# Binder variants against epididymal-specific lipocalin-8

Target, epididymal-specific lipocalin-8: MPGAAEALPTVTVTLVAGAVPPASGALTAHCIGGFWREVGVASDQSLVLTAPKRVEGLFLTLSGSNLTVKVAYNSSGSCEIEKIVGSEIDSTGKFAFPGHREIHVLDTDYEGYAILRVSLMWRGRNFRVLKYFTRSLEDKDRLGFWKFRELTADTGLYLAARPGRCAELLKEELI

Starting minibinder: MKELFLIFIEKFMFSNNPEKPDKAFDEFLREEGISEKEFFEKIDSGDDTPEFIKILEKLVDKVLQ

A model of the two together, with the target as the first chain:
Amino acid sequence: MPGAAEALPTVTVTLVAGAVPPASGALTAHCIGGFWREVGVASDQSLVLTAPKRVEGLFLTLSGSNLTVKVAYNSSGSCEIEKIVGSEIDSTGKFAFPGHREIHVLDTDYEGYAILRVSLMWRGRNFRVLKYFTRSLEDKDRLGFWKFRELTADTGLYLAARPGRCAELLKEELI
Amino acid sequence: MKELFLIFIEKFMFSNNPEKPDKAFDEFLREEGISEKEFFEKIDSGDDTPEFIKILEKLVDKVLQ
Repeated sequence: MPGAAEALPTVTVTLVAGAVPPASGALTAHCIGGFWREVGVASDQSLVLTAPKRVEGLFLTLSGSNLTVKVAYNSSGSCEIEKIVGSEIDSTGKFAFPGHREIHVLDTDYEGYAILRVSLMWRGRNFRVLKYFTRSLEDKDRLGFWKFRELTADTGLYLAARPGRCAELLKEELI
Repeated sequence: MKELFLIFIEKFMFSNNPEKPDKAFDEFLREEGISEKEFFEKIDSGDDTPEFIKILEKLVDKVLQ
């Protein structure tokens, strides 16, 4: 037992098996599900942010291979909610949404941060935005920040702390 | 360049009906009298003239209605 395979059947294999049953399915939904606060944005488009923050947070629900995304926007002082449902493309954390859209979970520790790439193919052009999320504002300057900086070193990086009323309502599931 | 076009793109990315902002973009181009090619040439060149910024504000307003 302790030999070379000691930890394999219990430790390493379970989380990556992805696709597999039973007990782990609920773990996957538990691991990335719930509220995420947007605290950073980077794009390879030549964009400069001067307008009020729009996206404040996401609430993720993973059920089977379907990812439900609730997005809270601050729209001129009021909160809007959009809800989209996508399907897992493969086991790498890619989800496809109608309209040639994709969300890719690039990196996450599940408990504190998540780095997502949001993609759109539209009018023959590919638009990509990297977004840095945390569970709480206290976490915005921790390990996930440096990983986000490393991933976005070659792009125009924009970071904004977003103390958001709409994010708080979404976090409490009041919207 | 301002974040105005990003606001439009993000509304597109998370819309539960992406056909709506797509149609709004075509109506915007017609109302402003510019072609899609001209519009994207200005985006790609990083046009930040006050005139183009006002045009982008109209696109954002149209989608946020």

All structures and outcomes below were predicted by computation, and none was tested experimentally.

Round 1. In the starting design, the first reference, aspartate 22 was changed to glutamate and phenylalanine 40 to aspartate. Asp22 had bonded to target Trp122 and Arg123, and Phe40 had rested against target Arg125. Following these edits, predicted binding was reduced. Asp40 formed a salt bridge with Arg125, while Glu22 lost a backbone hydrogen bond to Arg123; their effects were not separated. Here and below, the reference stayed unchanged unless a variant improved on it.

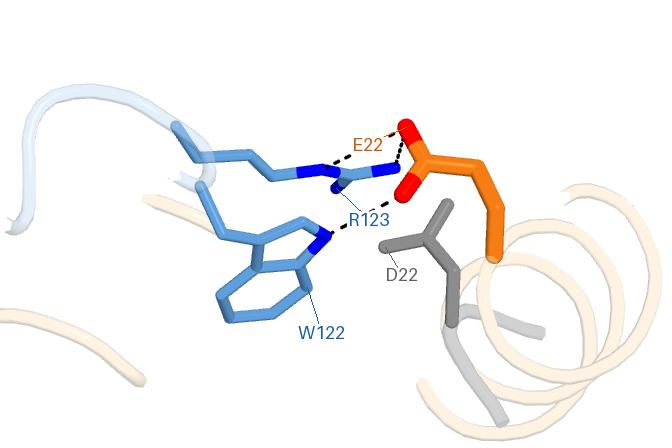
Binder aspartate 22 to glutamate, with the old side chain gray, the new one orange, and target Trp122 and Arg123 blue. Each close-up shows one of several predicted models, with close polar atoms joined by dashes; a bond that most other predictions lack is treated as absent in the text.

Round 2. Phenylalanine 25, which lay against target Trp122 and Arg123, was changed to isoleucine, and leucine 64, against target Arg54, to glycine. When both edits were introduced, predicted affinity fell. Ile25 retained only Trp122 and Gly64 made almost no contact, so lost packing at either site may have contributed.

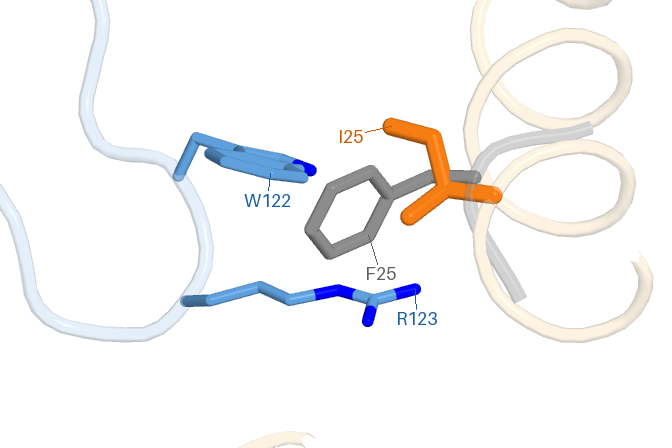
Binder phenylalanine 25 to isoleucine, with target Trp122 and Arg123.

Round 3. Glutamate 3, beside target Ala51, was changed to aspartate, and phenylalanine 14, among target Val71, Val118 and Lys131, to asparagine. This variant was a weaker predicted binder than the reference. Asp3 hydrogen-bonded to the backbone of target Leu47, and Asn14 kept only Val71. A small amide probably suited this largely nonpolar site poorly, although neither edit was isolated.

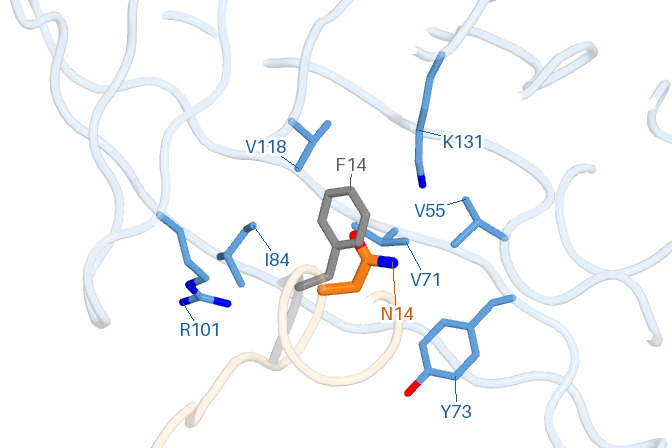
Binder phenylalanine 14 to asparagine, with target Val71, Val118 and Lys131.

Round 4. Leucine 64, which contacted target Arg54, was changed to phenylalanine. Against the reference, computed binding was about equivalent. The ring lay on target Tyr73 and Ser75 instead, apparently exchanging one contact surface for another of similar value.

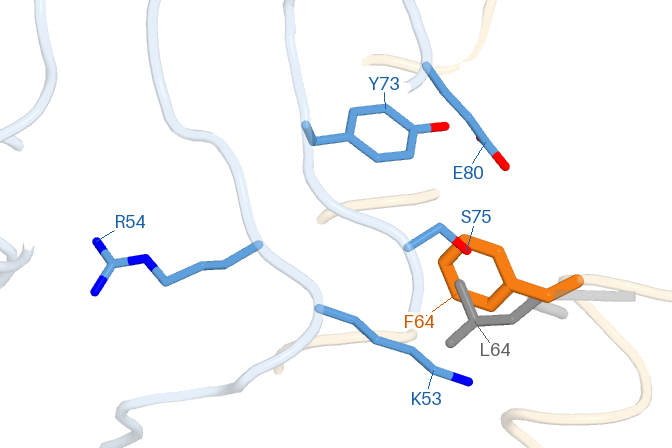
Binder leucine 64 to phenylalanine, with target Arg54, Tyr73 and Ser75.

Round 5. Glutamate 36, in the binder's third helix and salt-bridged to target Arg123, was changed to isoleucine. The predicted effect was unfavorable for binding. Ile36 still touched Arg123 but could not pair with its charge, suggesting that the acid mattered.

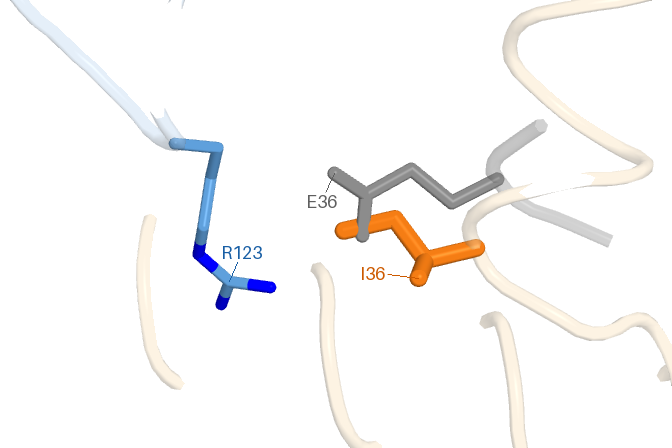
Binder glutamate 36 to isoleucine, with target Arg123.

Round 6. Isoleucine 9, which met target Leu120, Trp122 and Phe127, was changed to valine, and phenylalanine 40, on target Arg125, to leucine. The variant was predicted to lose affinity. Leu40 remained on Arg125, while Val9 reached only Phe127. Either smaller side chain could have loosened the fit against the target's strands.

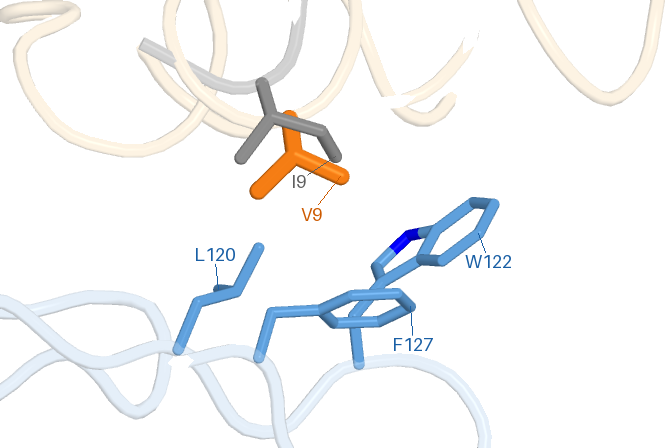
Binder isoleucine 9 to valine, with target Leu120, Trp122 and Phe127.

Round 7. Phenylalanine 25, which covered target Trp122 and Arg123 from the second helix, was changed to aspartate. Following this edit, predicted binding was greatly reduced. The variant could not be placed reliably on the target, leaving its contacts unknown. A charge was presumably a poor substitute for a ring beside the tryptophan.

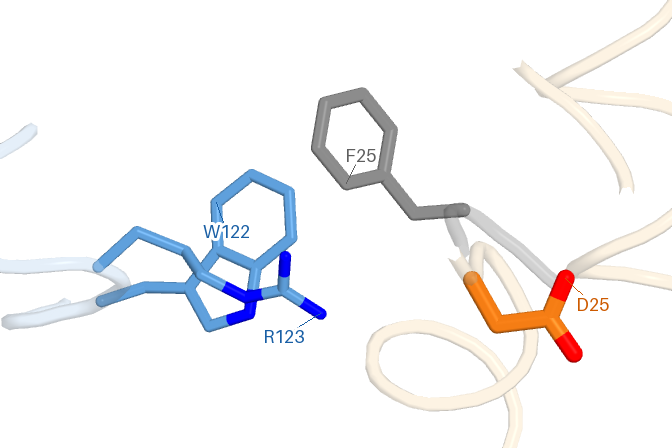
Binder phenylalanine 25 to aspartate, overlaid on the reference pose, with target Trp122 and Arg123.

Round 8. Isoleucine 9, which faced target Leu120, Trp122 and Phe127 from the first helix, was changed to lysine. With lysine in place, modelled affinity fell. Lys9 hydrogen-bonded to target Gln45 but kept only Phe127 of its former partners. The polar bond probably did not repay the lost hydrophobic packing.

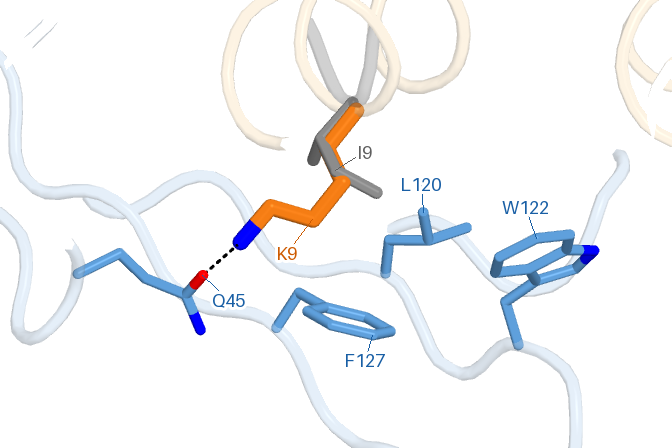
Binder isoleucine 9 to lysine, with target Gln45, Leu120, Trp122 and Phe127.

Round 9. Lysine 11, salt-bridged to target Glu80 and Glu82, was changed to arginine. The variant was predicted to be about as effective a binder as the reference. Arg11 paired with Glu80 alone, suggesting that either cation served at this acidic patch.

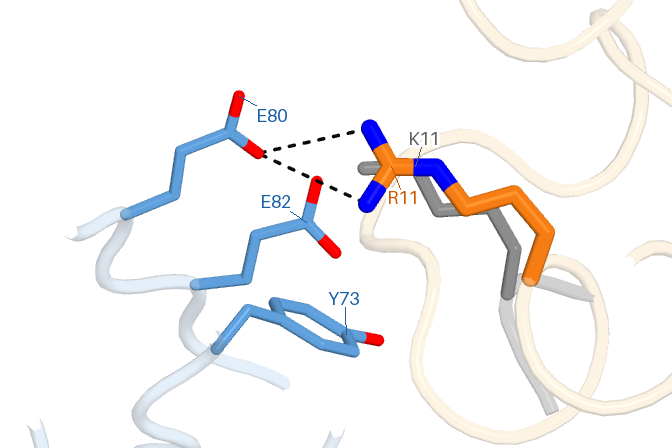
Binder lysine 11 to arginine, with target Glu80 and Glu82.

Round 10. Aspartate 26, which paired with target Arg123, was changed to glycine. Relative to the reference, predicted binding was much the same. The salt bridge disappeared, perhaps at little cost because binder Asp22 and Glu36 also engaged that arginine.

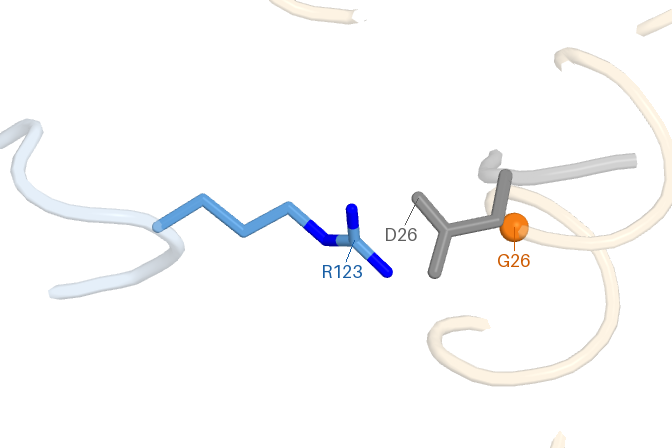
Binder aspartate 26 to glycine, with target Arg123.

Round 11. Isoleucine 9, against target Leu120, Trp122 and Phe127, was changed to phenylalanine, and serine 15, whose backbone bonded to target Arg101, to glutamate. The computed effect was roughly neutral for binding. Phe9 exchanged Trp122 for target Val129, while Glu15 kept the backbone bond but approached the like charge of target Glu82. Both edits may have been tolerated, or their effects may have cancelled.

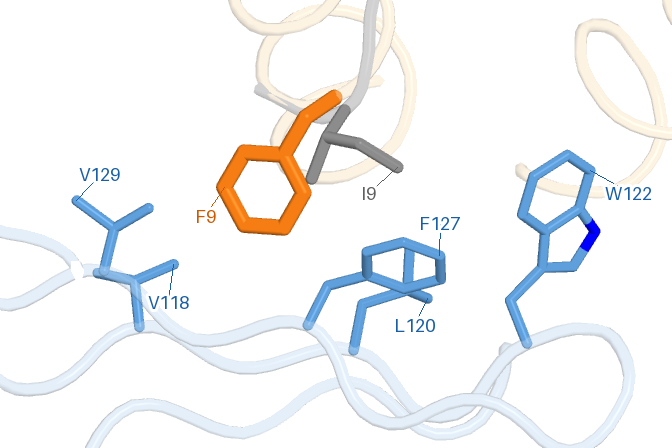
Binder isoleucine 9 to phenylalanine, with target Leu120, Trp122, Phe127 and Val129.

Round 12. Leucine 6, on target Leu47, was changed to phenylalanine, as was leucine 64, on target Arg54. The variant gained greatly in predicted affinity and became the reference, carrying both edits forward. Phe6 spanned target Leu47 and Val129, Phe64 met target Ser75, and binder Glu3 and Phe40 gained contacts with target Thr50 and Trp122, respectively. Since Phe64 alone had been neutral, the gain probably depended on the wider hydrophobic reach of Phe6, alone or together with Phe64.

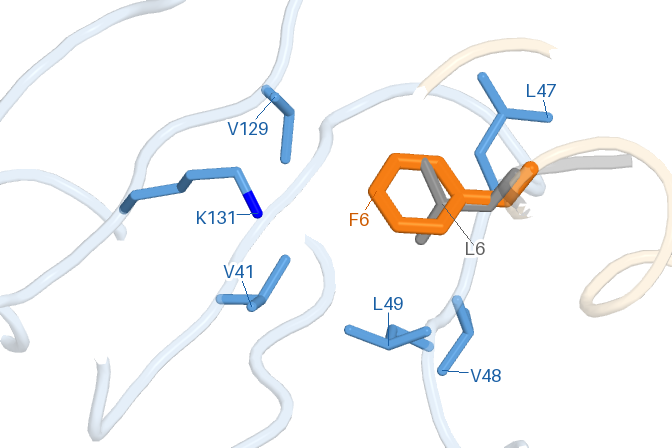
Binder leucine 6 to phenylalanine, with target Val41, Leu47, Leu49 and Val129.

Round 13. Phenylalanine 64, in the binder's terminal loop against target Ser75, was changed to serine. Following the edit, modelled binding was reduced. Ser64 held no lasting contact and was probably too small to pack there.

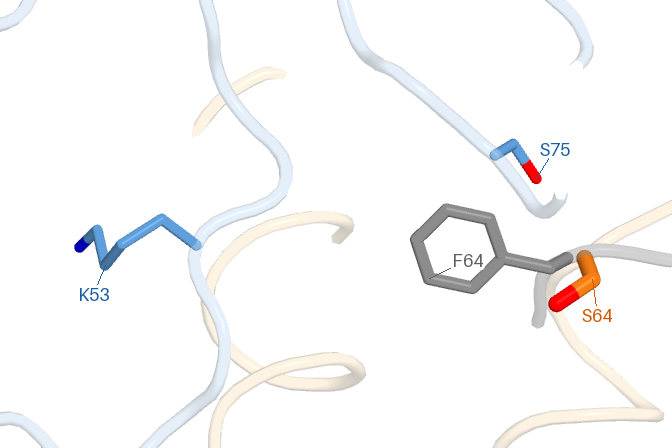
Binder phenylalanine 64 to serine, with target Lys53 and Ser75.

Round 14. Aspartate 22, bonded to target Trp122 and Arg123, was changed to glutamine, and phenylalanine 40, on target Trp122 and Arg125, to leucine. When the pair was introduced, predicted affinity fell sharply. Gln22 lost the salt bridge and both hydrogen bonds, and Leu40 no longer reached Trp122. Both edits thinned the contacts around that tryptophan, and either may have contributed.

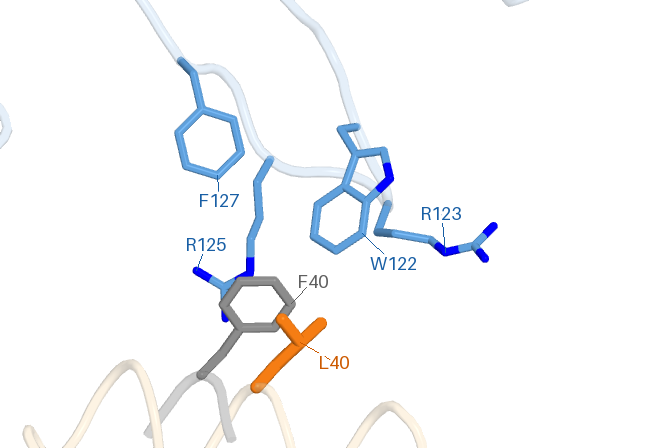
Binder phenylalanine 40 to leucine, with target Trp122 and Arg125.

Round 15. Phenylalanine 8 was changed to valine and phenylalanine 40 to glutamine. Both rings had touched target Trp122, and Phe40 also target Arg125. This variant was a far weaker predicted binder than the reference. Val8 made no steady contact, and Gln40 kept only Arg125, adding a hydrogen bond. Withdrawing two rings from Trp122 plausibly explained the loss, though their shares were unresolved.

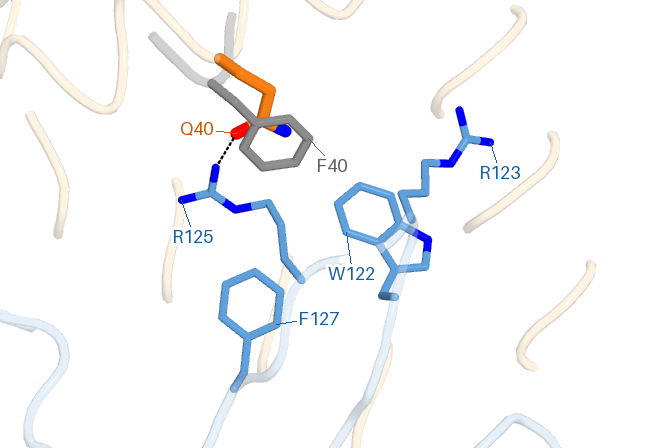
Binder phenylalanine 40 to glutamine, with target Trp122 and Arg125.

Round 16. Lysine 2, which only grazed target Leu47, was changed to asparagine. Against the reference, predicted binding was better, and this variant became the new reference. Asn2 had no persistent contact, but binder Met1 gained a backbone-to-backbone hydrogen bond with target Ser46. The benefit may therefore have been indirect, through repositioning of the binder's N-terminus.

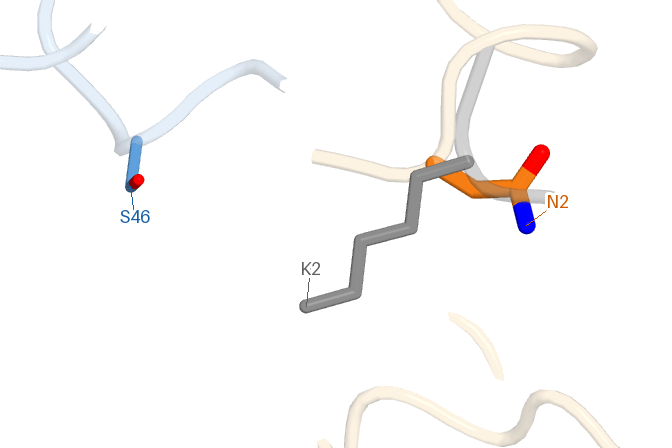
Binder lysine 2 to asparagine, with target Ser46.

Round 17. Aspartate 22, bonded to target Trp122 and Arg123, was changed to glutamate, this time alone. The predicted effect was about neutral for binding. Glu22 preserved the Trp122 hydrogen bond and the Arg123 salt bridge, so either acid seemed adequate. This pointed to Asp40 as the likelier liability in round 1, although the reference had since changed.

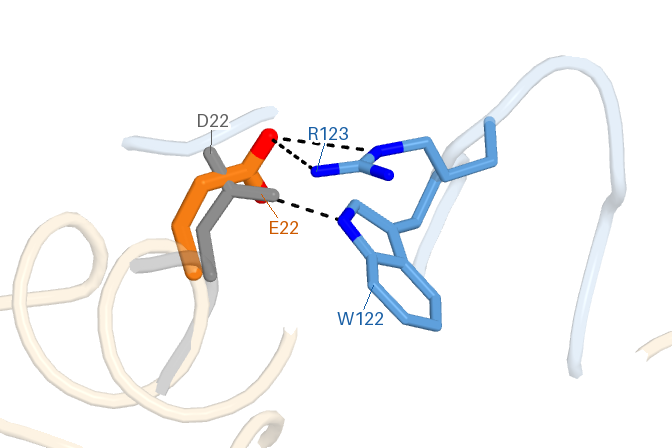
Binder aspartate 22 to glutamate, with target Trp122 and Arg123.

Round 18. Phenylalanine 64, by then against target Arg54, Tyr73 and Ser75, was changed to arginine. The variant lost predicted affinity. Arg64 left all three and merely brushed target Ser76, possibly because a positive side chain was unwelcome beside Arg54.

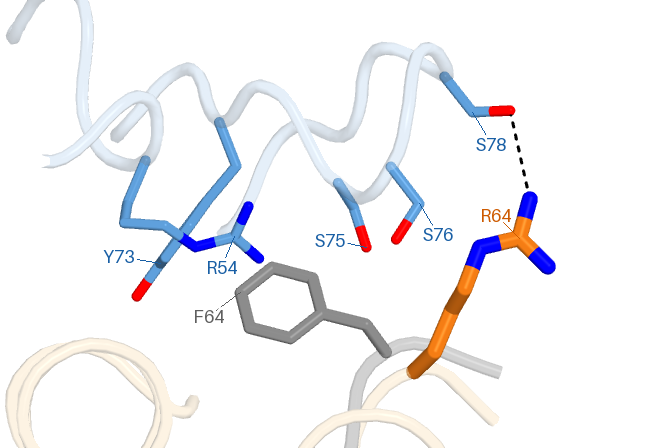
Binder phenylalanine 64 to arginine, with target Arg54, Tyr73, Ser75 and Ser76.

Round 19. Phenylalanine 40, on target Trp122 and Arg125, was changed to aspartate, as was valine 60, which scarcely reached target Arg54. Following these edits, predicted binding was greatly reduced. Asp40 and Asp60 formed salt bridges with Arg125 and Arg54, respectively, but position 40 lost Trp122, and the binder's N-terminal hydrogen bonds to target Ser46 and Thr50 vanished. The new ion pairs apparently could not offset these losses; neither edit was isolated.

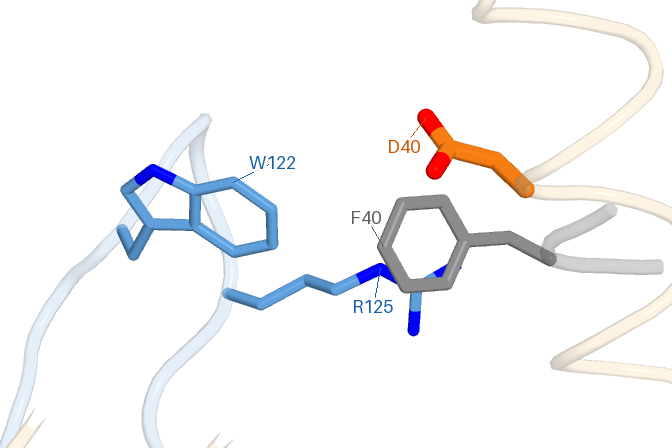
Binder phenylalanine 40 to aspartate, with target Trp122 and Arg125.

The best design overall came from round 16 and was predicted to bind far better than the start. It combined lysine 2 to asparagine, leucine 6 to phenylalanine and leucine 64 to phenylalanine, and its interface was modelled with confidence.

Final design: MNELFFIFIEKFMFSNNPEKPDKAFDEFLREEGISEKEFFEKIDSGDDTPEFIKILEKLVDKVFQ

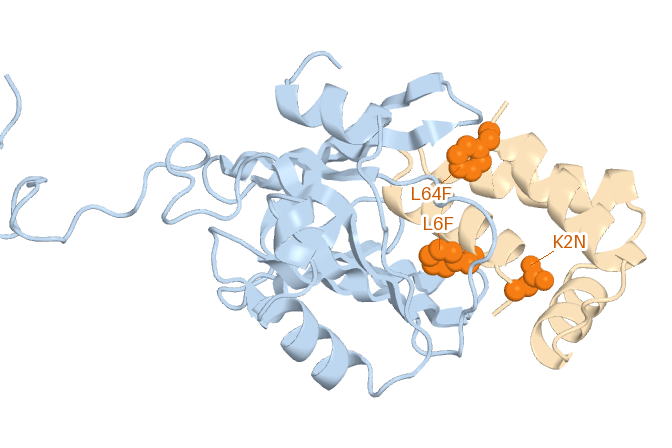
The final complex, with the target pale blue, the binder pale orange and side chains differing from the start as orange spheres.

Overall, the predictions favored large hydrophobic side chains along the binder's first helix: Phe6 against target Val41, Leu47, Leu49 and Val129, isoleucine or possibly phenylalanine at position 9, and Phe14 against target Val71 and Val118, beside the extensively packed but unedited binder Met13. They also favored aromatic rings at binder positions 8, 25 and 40 around target Trp122, and acids at positions 22 and 36 for target Arg123, although the evidence for positions 8, 14, 22 and 40 rested largely on paired edits. Asparagine was preferred to lysine at position 2, either cation served at 11, the acid at 26 was dispensable, and 64 called for a bulky nonpolar residue. The predictions disfavored shrinking the hydrophobic positions or making them polar or charged, even where the replacement formed a new hydrogen bond or salt bridge.